A tyrosine on a strand of the target, a DUF3024 domain-containing protein from Vibrio, offered its ring to two loops of a nanobody. All structures and outcomes described here were computed, with binding assessed from models of the complex and never measured.

The target sequence was: MSVSQMAIGRLYKSIELLCGQRNANVSVELGKCLYEPLEDGIELYQAHFLLDSQHSEYTSPVAKISYDSQSQLWQFYVPKSGDDELTWVPYQALPTTNNLENILDLLESDPSGCFWS

The starting nanobody, numbered sequentially along its chain, was: QVQLVESGGGLVQAGGSLRLSCAASGATSGRGLMTWFRQAPGKEREFVAAVFGSGGMATYLPSVKGRFTISRDNAKNTVYLQMSSLKPEDTAVYYCGGFARTPDDPNKLRKYWGQGTQVTVSS

Folding the sequences together gives this model.
């Protein structure tokens, strides 16, 4: 396995644990944490079981994490959603890091309350 | 442009089974998260199930867990919803939706959904 493949494997395990922890501790009747594996990272989503006037979509994007093998840095993105498109934009407070735990800590603590709304 | 076509709906007696299909056509962009949702007359739309393309994760509305199975055939660009032990309260129009990746920007996805397929479960 390459260095990049081992880094991505560690990311997958960490995200599975994060989603599992959240799904065990948050009411699954309201929503669930999910992720989409990518070749170079993951995209994180939350499924909403009930729609209301403020949630017109059944899945909400949460974050994207990717590994750039050239720079050996993790890239951290947040969603910018429009009517018929989704754009991943760099998270201004921590757009890149060499330590995946920095991103995982932000997702777990959600200090501004904007990841899991 | 990507289009989704649902099929496999119909009339079935309670306790019966149906398999819904959601076939994607158009652009060759990869597929992301695919979702089934439903809406019965006079009721709120609700999430039913979701599946990811390469990761294999699936999730379900609690009231259908154990009765419905979502699956994906990436070679056919098709998502299935296998429904069993159907109840009259499962009667609804079923829609699929998702994100299509754009080939020119890995950070940009298009949202789409289909026209729906009717499922009617008689008592």
């Amino acid at each position: 396995m390459s260095v990049s493949q081992m880094a991505i494997g560690r990311l997958y395990k960490s995200i599975e644990l994060l989603c599992g922890q959240r799904n065990a501790n948050v009411s699954v009747e309201l929503g669930k944490c999910l992720y989409e594996p990518l070749e170079d990272g993951i995209e994180l989503y939350q499924a909403h079981f009930l729609l209301d006037s403020q949630h017109s979509e059944y899945t909400s994007p949460v974050a994207k994490i990717s590994y750039d093998s050239q720079s050996q840095l993790w890239q951290f993105y947040v969603p910018k959603s429009g009517d018929d498109e989704l754009t991943w934009v760099p998270y201004q407070a921590l757009p890149t890091t060499n330590n995946l735990e920095n991103i995982l800590d932000l997702l777990e603590s959600d200090p501004s309350g904007c990841f899991w709304s | 442009q990507v289009q989704l076509v649902e099929s496999g709906g119909g009339l079935v007696q309670a306790g019966g089974s149906l398999r819904l299909s959601c076939a994607a056509s158009g652009a060759t962009s990869g597929r992301g998260l695919m979702t089934w949702f439903r809406q019965a007359p006079g009721k709120e739309r609700e999430f039913v199930a979701a599946v990811f393309g390469s990761g294999g994760m699936a999730t379900y509305l609690p009231s259908v867990k154990g009765r419905f199975t979502i699956s994906r055939d990436n070679a056919k660009n098709t998502v299935y919803l296998q429904m069993s032990s159907l109840k009259p309260e499962d009667t609804a129009v079923y829609y699929c939706g998702g994100f299509a990746r754009t080939p020119d920007d890995p950070n940009k996805l298009r949202k789409y959904w289909g026209q729906g397929t009717q499922v009617t479960v008689s008592s």

That tyrosine, Tyr45, met the binder's Leu33 and Phe99. The nanobody framework covered target Phe49 and Tyr58, CDR2 lay against Leu34 and Tyr35, and CDR3 paired its backbone with the target strand from Asp84 to Trp88. This design was the first incumbent, the running best on which each step was built.

The first step put valine in place of Leu33 and serine in place of Thr35 in CDR1, with glutamine in place of Gly53 in CDR2. Leu33 had packed against target Tyr45 and Thr59, while the others only grazed the surface. Predicted binding was greatly reduced. No reliable pose emerged, perhaps because valine fell short of the tyrosine.

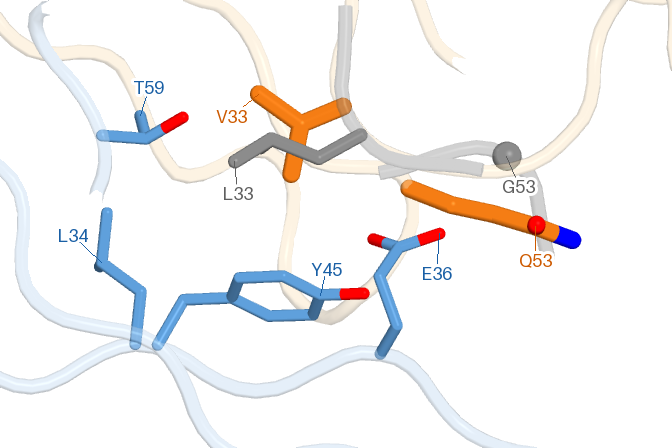
Valine in place of Leu33 and glutamine in place of Gly53, with old side chains gray, new ones orange, and target Leu34, Glu36, Tyr45 and Thr59 blue. Dashes in these pictures mark polar contacts in a single prediction; only those that persist from model to model count as bonds in the text.

Next came alanine in place of Gly55 and serine in place of Thr59 in CDR2, with aspartate in place of Asn107 and asparagine in place of Arg110 in CDR3. Binder Thr59 had touched target Lys32 and Leu34, Asn107 had hydrogen-bonded to Lys64 and Trp88, and Arg110 had formed a salt bridge with Glu85. The variant was expected to be a much weaker binder. Its placement was uncertain, and a more negative CDR3 may have suited the acidic strand poorly.

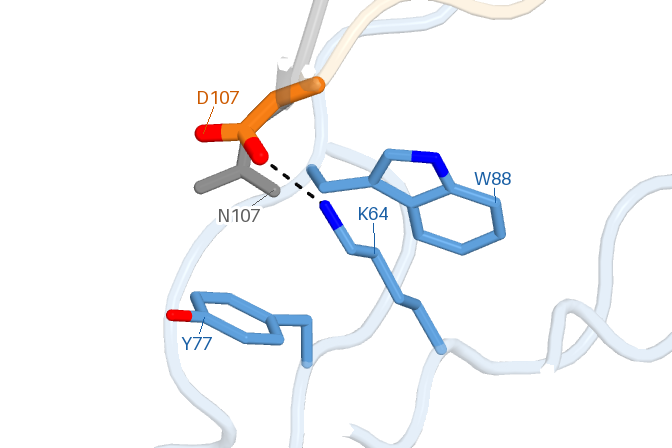
Aspartate in place of Asn107, beside target Lys64, Tyr77 and Trp88.

The third step tried isoleucine in place of Leu109 and leucine in place of Lys111. These CDR3 residues had made backbone hydrogen bonds to target Leu86 and Asp84 respectively, and the lysine had paired with Glu57. Predicted binding fell sharply, leaving no dependable pose. Removing a positive charge among carboxylates was one plausible cause.

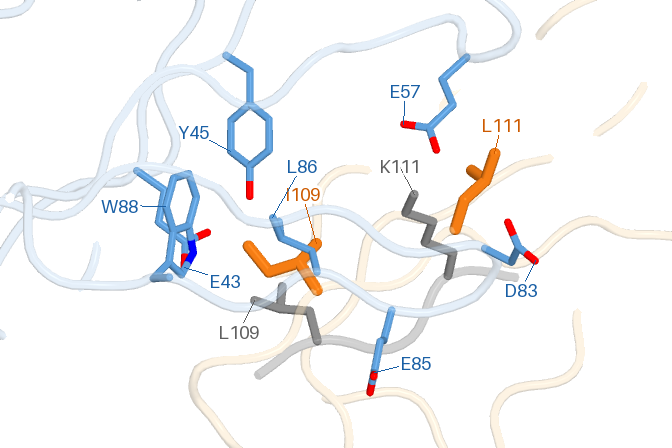
Leucine in place of Lys111 and isoleucine in place of Leu109, overlaid on the incumbent's pose near target Glu57, Glu85 and Leu86.

Serine in place of binder Thr59 was then combined with aspartate in place of Pro106 and glycine in place of Asn107. Both CDR3 residues had hydrogen-bonded to target Lys64. A far weaker binder was expected. The complex was poorly defined, possibly because losing proline and gaining glycine loosened the loop.

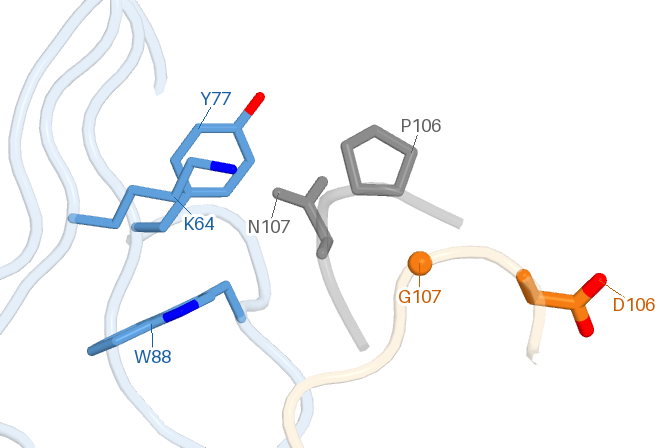
Glycine in place of Asn107 and aspartate in place of Pro106, overlaid near target Lys64, Tyr77 and Trp88.

The fifth step set proline in place of binder Thr59, beside target Lys32 and Leu34, and phenylalanine in place of Lys111, the partner of target Glu57. Predicted binding was severely reduced, with no settled pose. Proline could have distorted the binder's strand, and phenylalanine offered the acidic patch no charge.

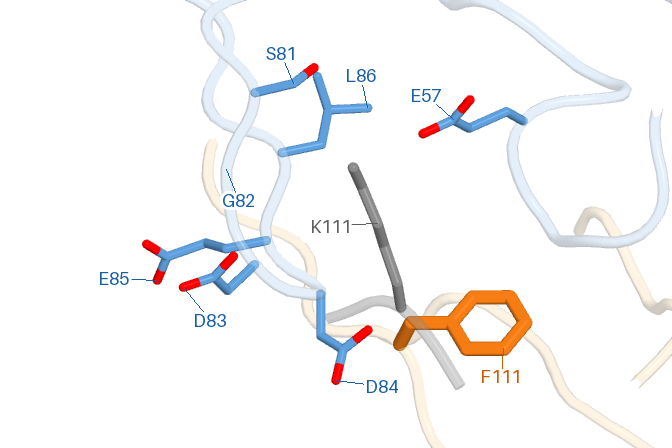
Phenylalanine in place of Lys111, near target Glu57, Asp84 and Glu85.

Tryptophan in place of Phe52 in CDR2 came with glutamate in place of Lys108 in CDR3. The phenylalanine had rested on target Leu34 and Tyr35, and the lysine had bridged to Glu85. This pair was expected to bind much more weakly and could not be placed reliably. Either ring crowding or repulsion between glutamates might have been responsible.

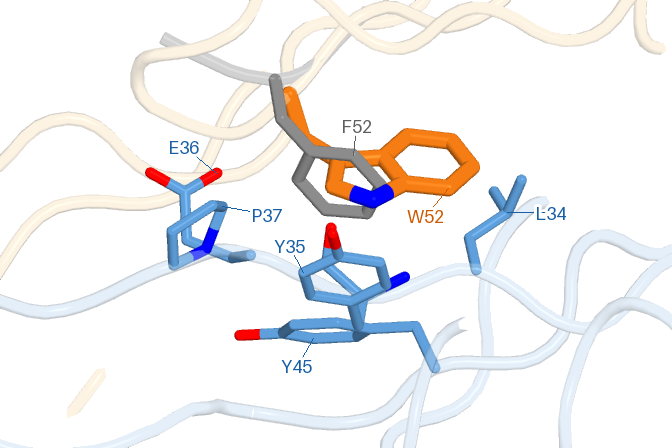
Tryptophan in place of Phe52, overlaid near target Leu34, Tyr35 and Glu36.

The seventh step introduced tyrosine in place of Phe52, asparagine in place of Ser54, valine in place of Leu109 and leucine in place of Arg110. The CDR2 pair had lain along target Leu34 to Pro37, the serine only lightly, and the CDR3 pair had engaged Leu86 and Glu85. Predicted binding dropped steeply. Without a trustworthy pose, the loss could not be traced to any single replacement.

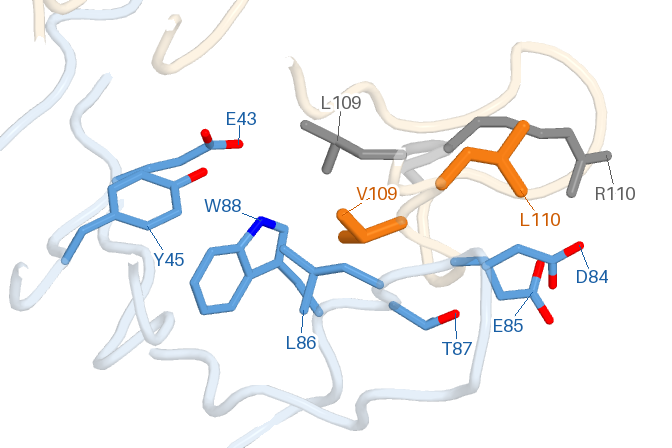
Valine in place of Leu109 and leucine in place of Arg110, overlaid near target Glu85, Leu86 and Trp88.

Leucine in place of Phe52 followed, with lysine in place of Phe99 in CDR3. The first ring had touched target Leu34 and Tyr35, the second Tyr45 and Leu86. Predicted binding was essentially unchanged, so the incumbent stayed. Leu52 kept only Tyr35, whereas Lys99 retained both neighbors and added a salt bridge to target Glu57 and a hydrogen bond to the target's Thr59 backbone. Polar gains may have offset lost packing, and neither ring appeared indispensable.

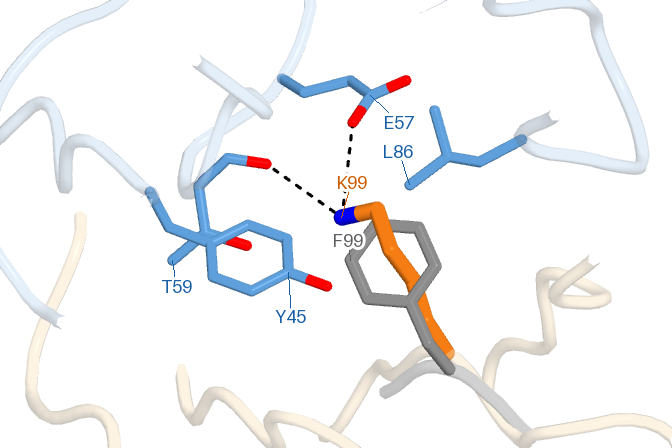
Lysine in place of Phe99, among target Tyr45, Glu57, Thr59 and Leu86.

The ninth step put isoleucine in place of Leu33 and, in CDR3, lysine in place of Arg101, tyrosine in place of Pro106 and leucine in place of Asn107. Arg101 had formed a salt bridge with target Glu43, while the others' partners included Tyr45, Lys64 and Trp88. The result was expected to be a far weaker binder. No pose was convincing, and leucine's lack of a hydrogen-bonding side chain for Lys64 may have contributed.

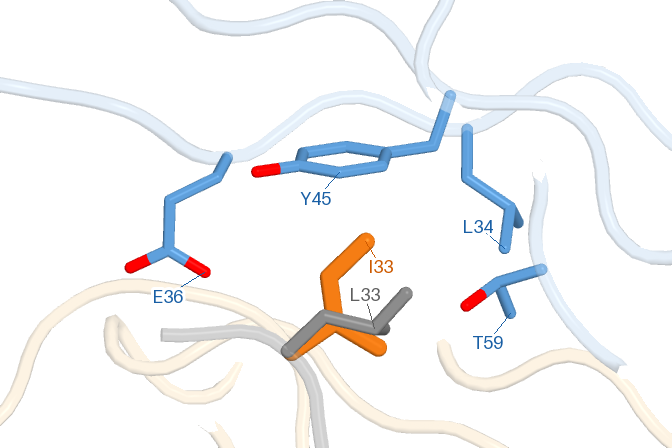
Isoleucine in place of Leu33, overlaid near target Tyr45 and Thr59.

Methionine in place of Phe52 was tested with glycine in place of Ser54 and histidine in place of Arg110. The first two positions had faced target Leu34 to Pro37, and the arginine had paired with Glu85. Predicted binding was greatly reduced and the pose became uncertain. Histidine, shorter and mostly neutral, was probably a poor substitute in that salt bridge.

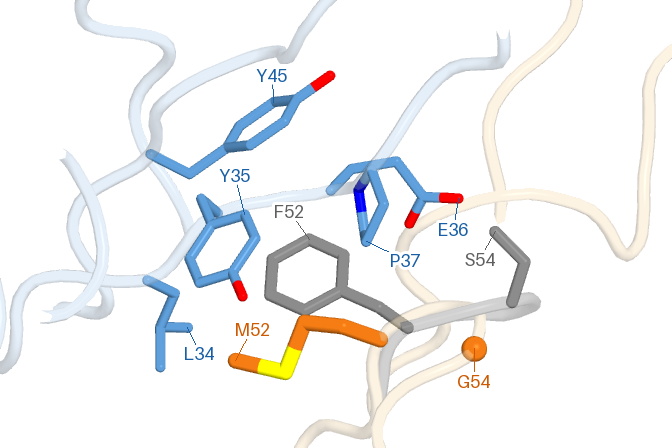
Methionine in place of Phe52 and glycine in place of Ser54, overlaid near target Leu34, Tyr35, Glu36 and Pro37.

The eleventh step used tryptophan in place of Leu33, threonine in place of Leu109 and tyrosine in place of Arg110, whose target partners had included Tyr45, Leu86 and Glu85 respectively. Much weaker binding was predicted, with no clear arrangement of the chains. Added bulk, reduced hydrophobic packing and lost charge were all possible causes.

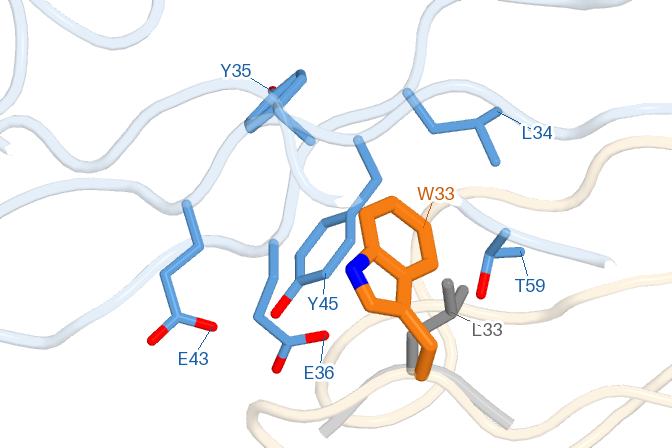
Tryptophan in place of Leu33, overlaid near target Glu36, Tyr45 and Thr59.

Arginine in place of Gly32 in CDR1 then accompanied serine in place of binder Thr59 and threonine in place of Leu109. The glycine had brushed target Glu36, the threonine had met Lys32 and Leu34, and the leucine had lain against Leu86. Predicted binding fell far below the incumbent's. No firm pose resulted; a small polar residue may have served Leu86 poorly.

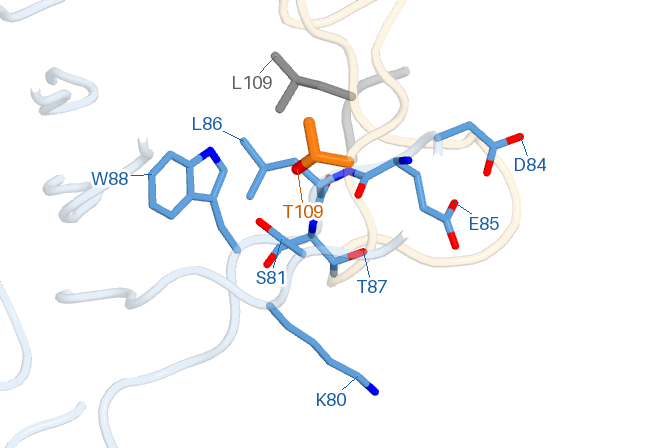
Threonine in place of Leu109, overlaid near target Glu85, Leu86 and Trp88.

The thirteenth step placed isoleucine in place of Ser29 in CDR1, threonine in place of Ala58 in CDR2 and isoleucine in place of Leu109. Only Leu109 had held a steady contact, with target Leu86. This variant was expected to be a much weaker binder and lacked a reliable pose. Every replacement at position 109 had branched at the beta carbon, suggesting that leucine's shape mattered, although none was tested alone.

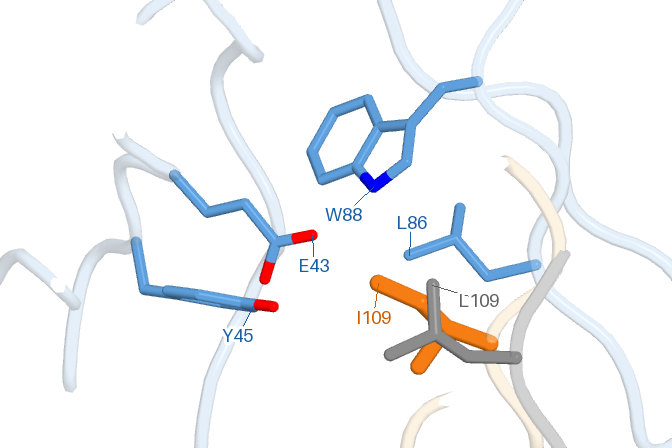
Isoleucine in place of Leu109, near target Glu43, Tyr45, Leu86 and Trp88.

Tyrosine in place of Arg31 in CDR1 was paired with methionine in place of Phe52. The arginine had no lasting target contact, while the phenylalanine had covered Leu34 and Tyr35. Predicted binding was improved, and this design became the incumbent. Met52 kept both contacts and reached target Glu36, perhaps through its flexibility. Tyr31 made no steady contact, though an indirect effect remained possible. The tenth step's loss therefore probably involved the replacements that had accompanied methionine there.

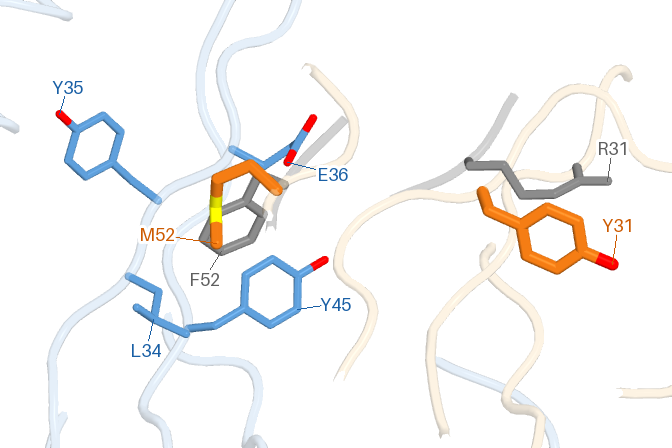
Methionine in place of Phe52 and tyrosine in place of Arg31, with target Leu34, Tyr35, Glu36 and Tyr45.

Onto that design went threonine in place of Gly32, serine in place of Ala58 and isoleucine in place of Phe99. Of these, only Phe99 had consistently touched the target, at Tyr45 and Leu86. The variant was expected to be a stronger binder, and all three replacements were carried forward. Thr32 hydrogen-bonded to target Glu43 and Tyr45, Ile99 kept only Tyr45, and Ser58 remained free. Elsewhere, binder Ser54 bonded to Glu36 and Leu109 reached Trp88, while packing on target Tyr77 and Glu85 loosened. Threonine's compact hydroxyl group plausibly helped, but its effect was not isolated.

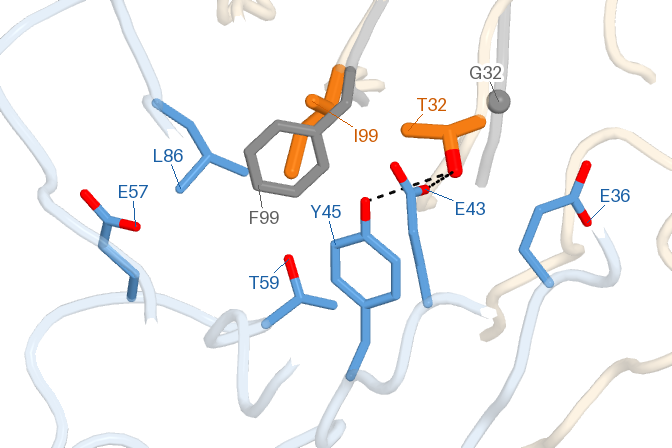
Isoleucine in place of Phe99 and threonine in place of Gly32, near target Glu43, Tyr45 and Leu86.

The sixteenth step put leucine in place of Gly56 in CDR2 and, in CDR3, phenylalanine in place of Ala100, serine in place of Thr102 and arginine in place of Lys111. Only the lysine had steadily engaged the target, at Glu57, Gly82 and Asp84. Predicted binding improved, giving a new incumbent. Leu56 settled against target Pro37. Arg111 kept the backbone bond to Asp84, packed against Glu57 and Leu86, and bonded to the target's Thr59 backbone. These gains may have outweighed losses that included the Glu57 salt bridge and Thr32's bond to Glu43. Phe100 and Ser102 made no steady contacts that could explain a contribution.

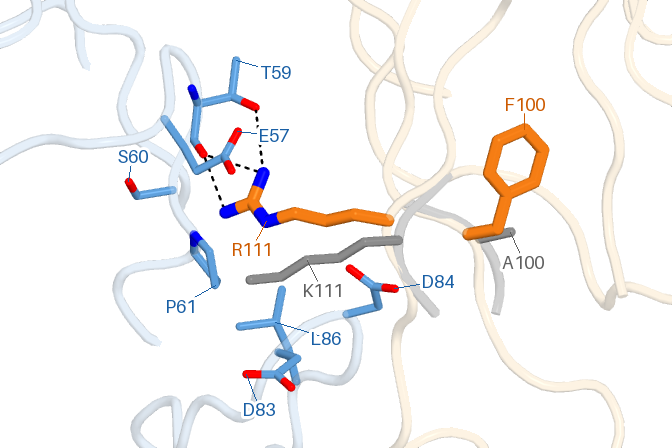
Arginine in place of Lys111 and phenylalanine in place of Ala100, with target Glu57, Thr59, Asp84 and Leu86.

This design was the best overall and was expected to be a far stronger binder than the start. Its sequence was: QVQLVESGGGLVQAGGSLRLSCAASGATSGYTLMTWFRQAPGKEREFVAAVMGSGLMSTYLPSVKGRFTISRDNAKNTVYLQMSSLKPEDTAVYYCGGIFRSPDDPNKLRRYWGQGTQVTVSS

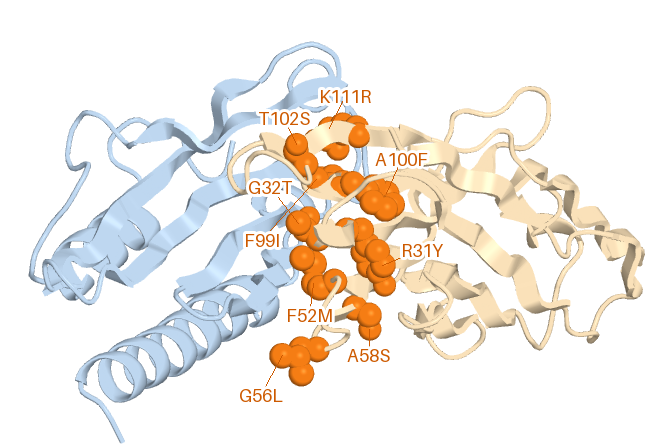
The final complex, with the target pale blue, the binder pale orange and side chains differing from the start as orange spheres.

Taken together, the predictions favored a binder that surrounded target Tyr45 with a small hydrogen-bonding residue at position 32 and nonpolar chains at 33, 52 and 99, although lysine was tolerated at 99. In CDR2, Ser54 supplied a hydroxyl for target Glu36 and Leu56 a hydrophobic surface for Pro37. Framework Phe37 and Phe47, never varied, covered target Tyr58.

In CDR3, the models favored backbone pairing with target Asp84, Leu86 and Trp88, supported by asparagine at 107, leucine at 109 and long basic side chains at 101, 108, 110 and 111. They disfavored designs that removed or reversed those charges, put beta-branched residues at 33 or 109, or enlarged the ring at 52, as well as every design that altered binder Thr59. Because replacements always came in groups, each of these preferences remained an inference.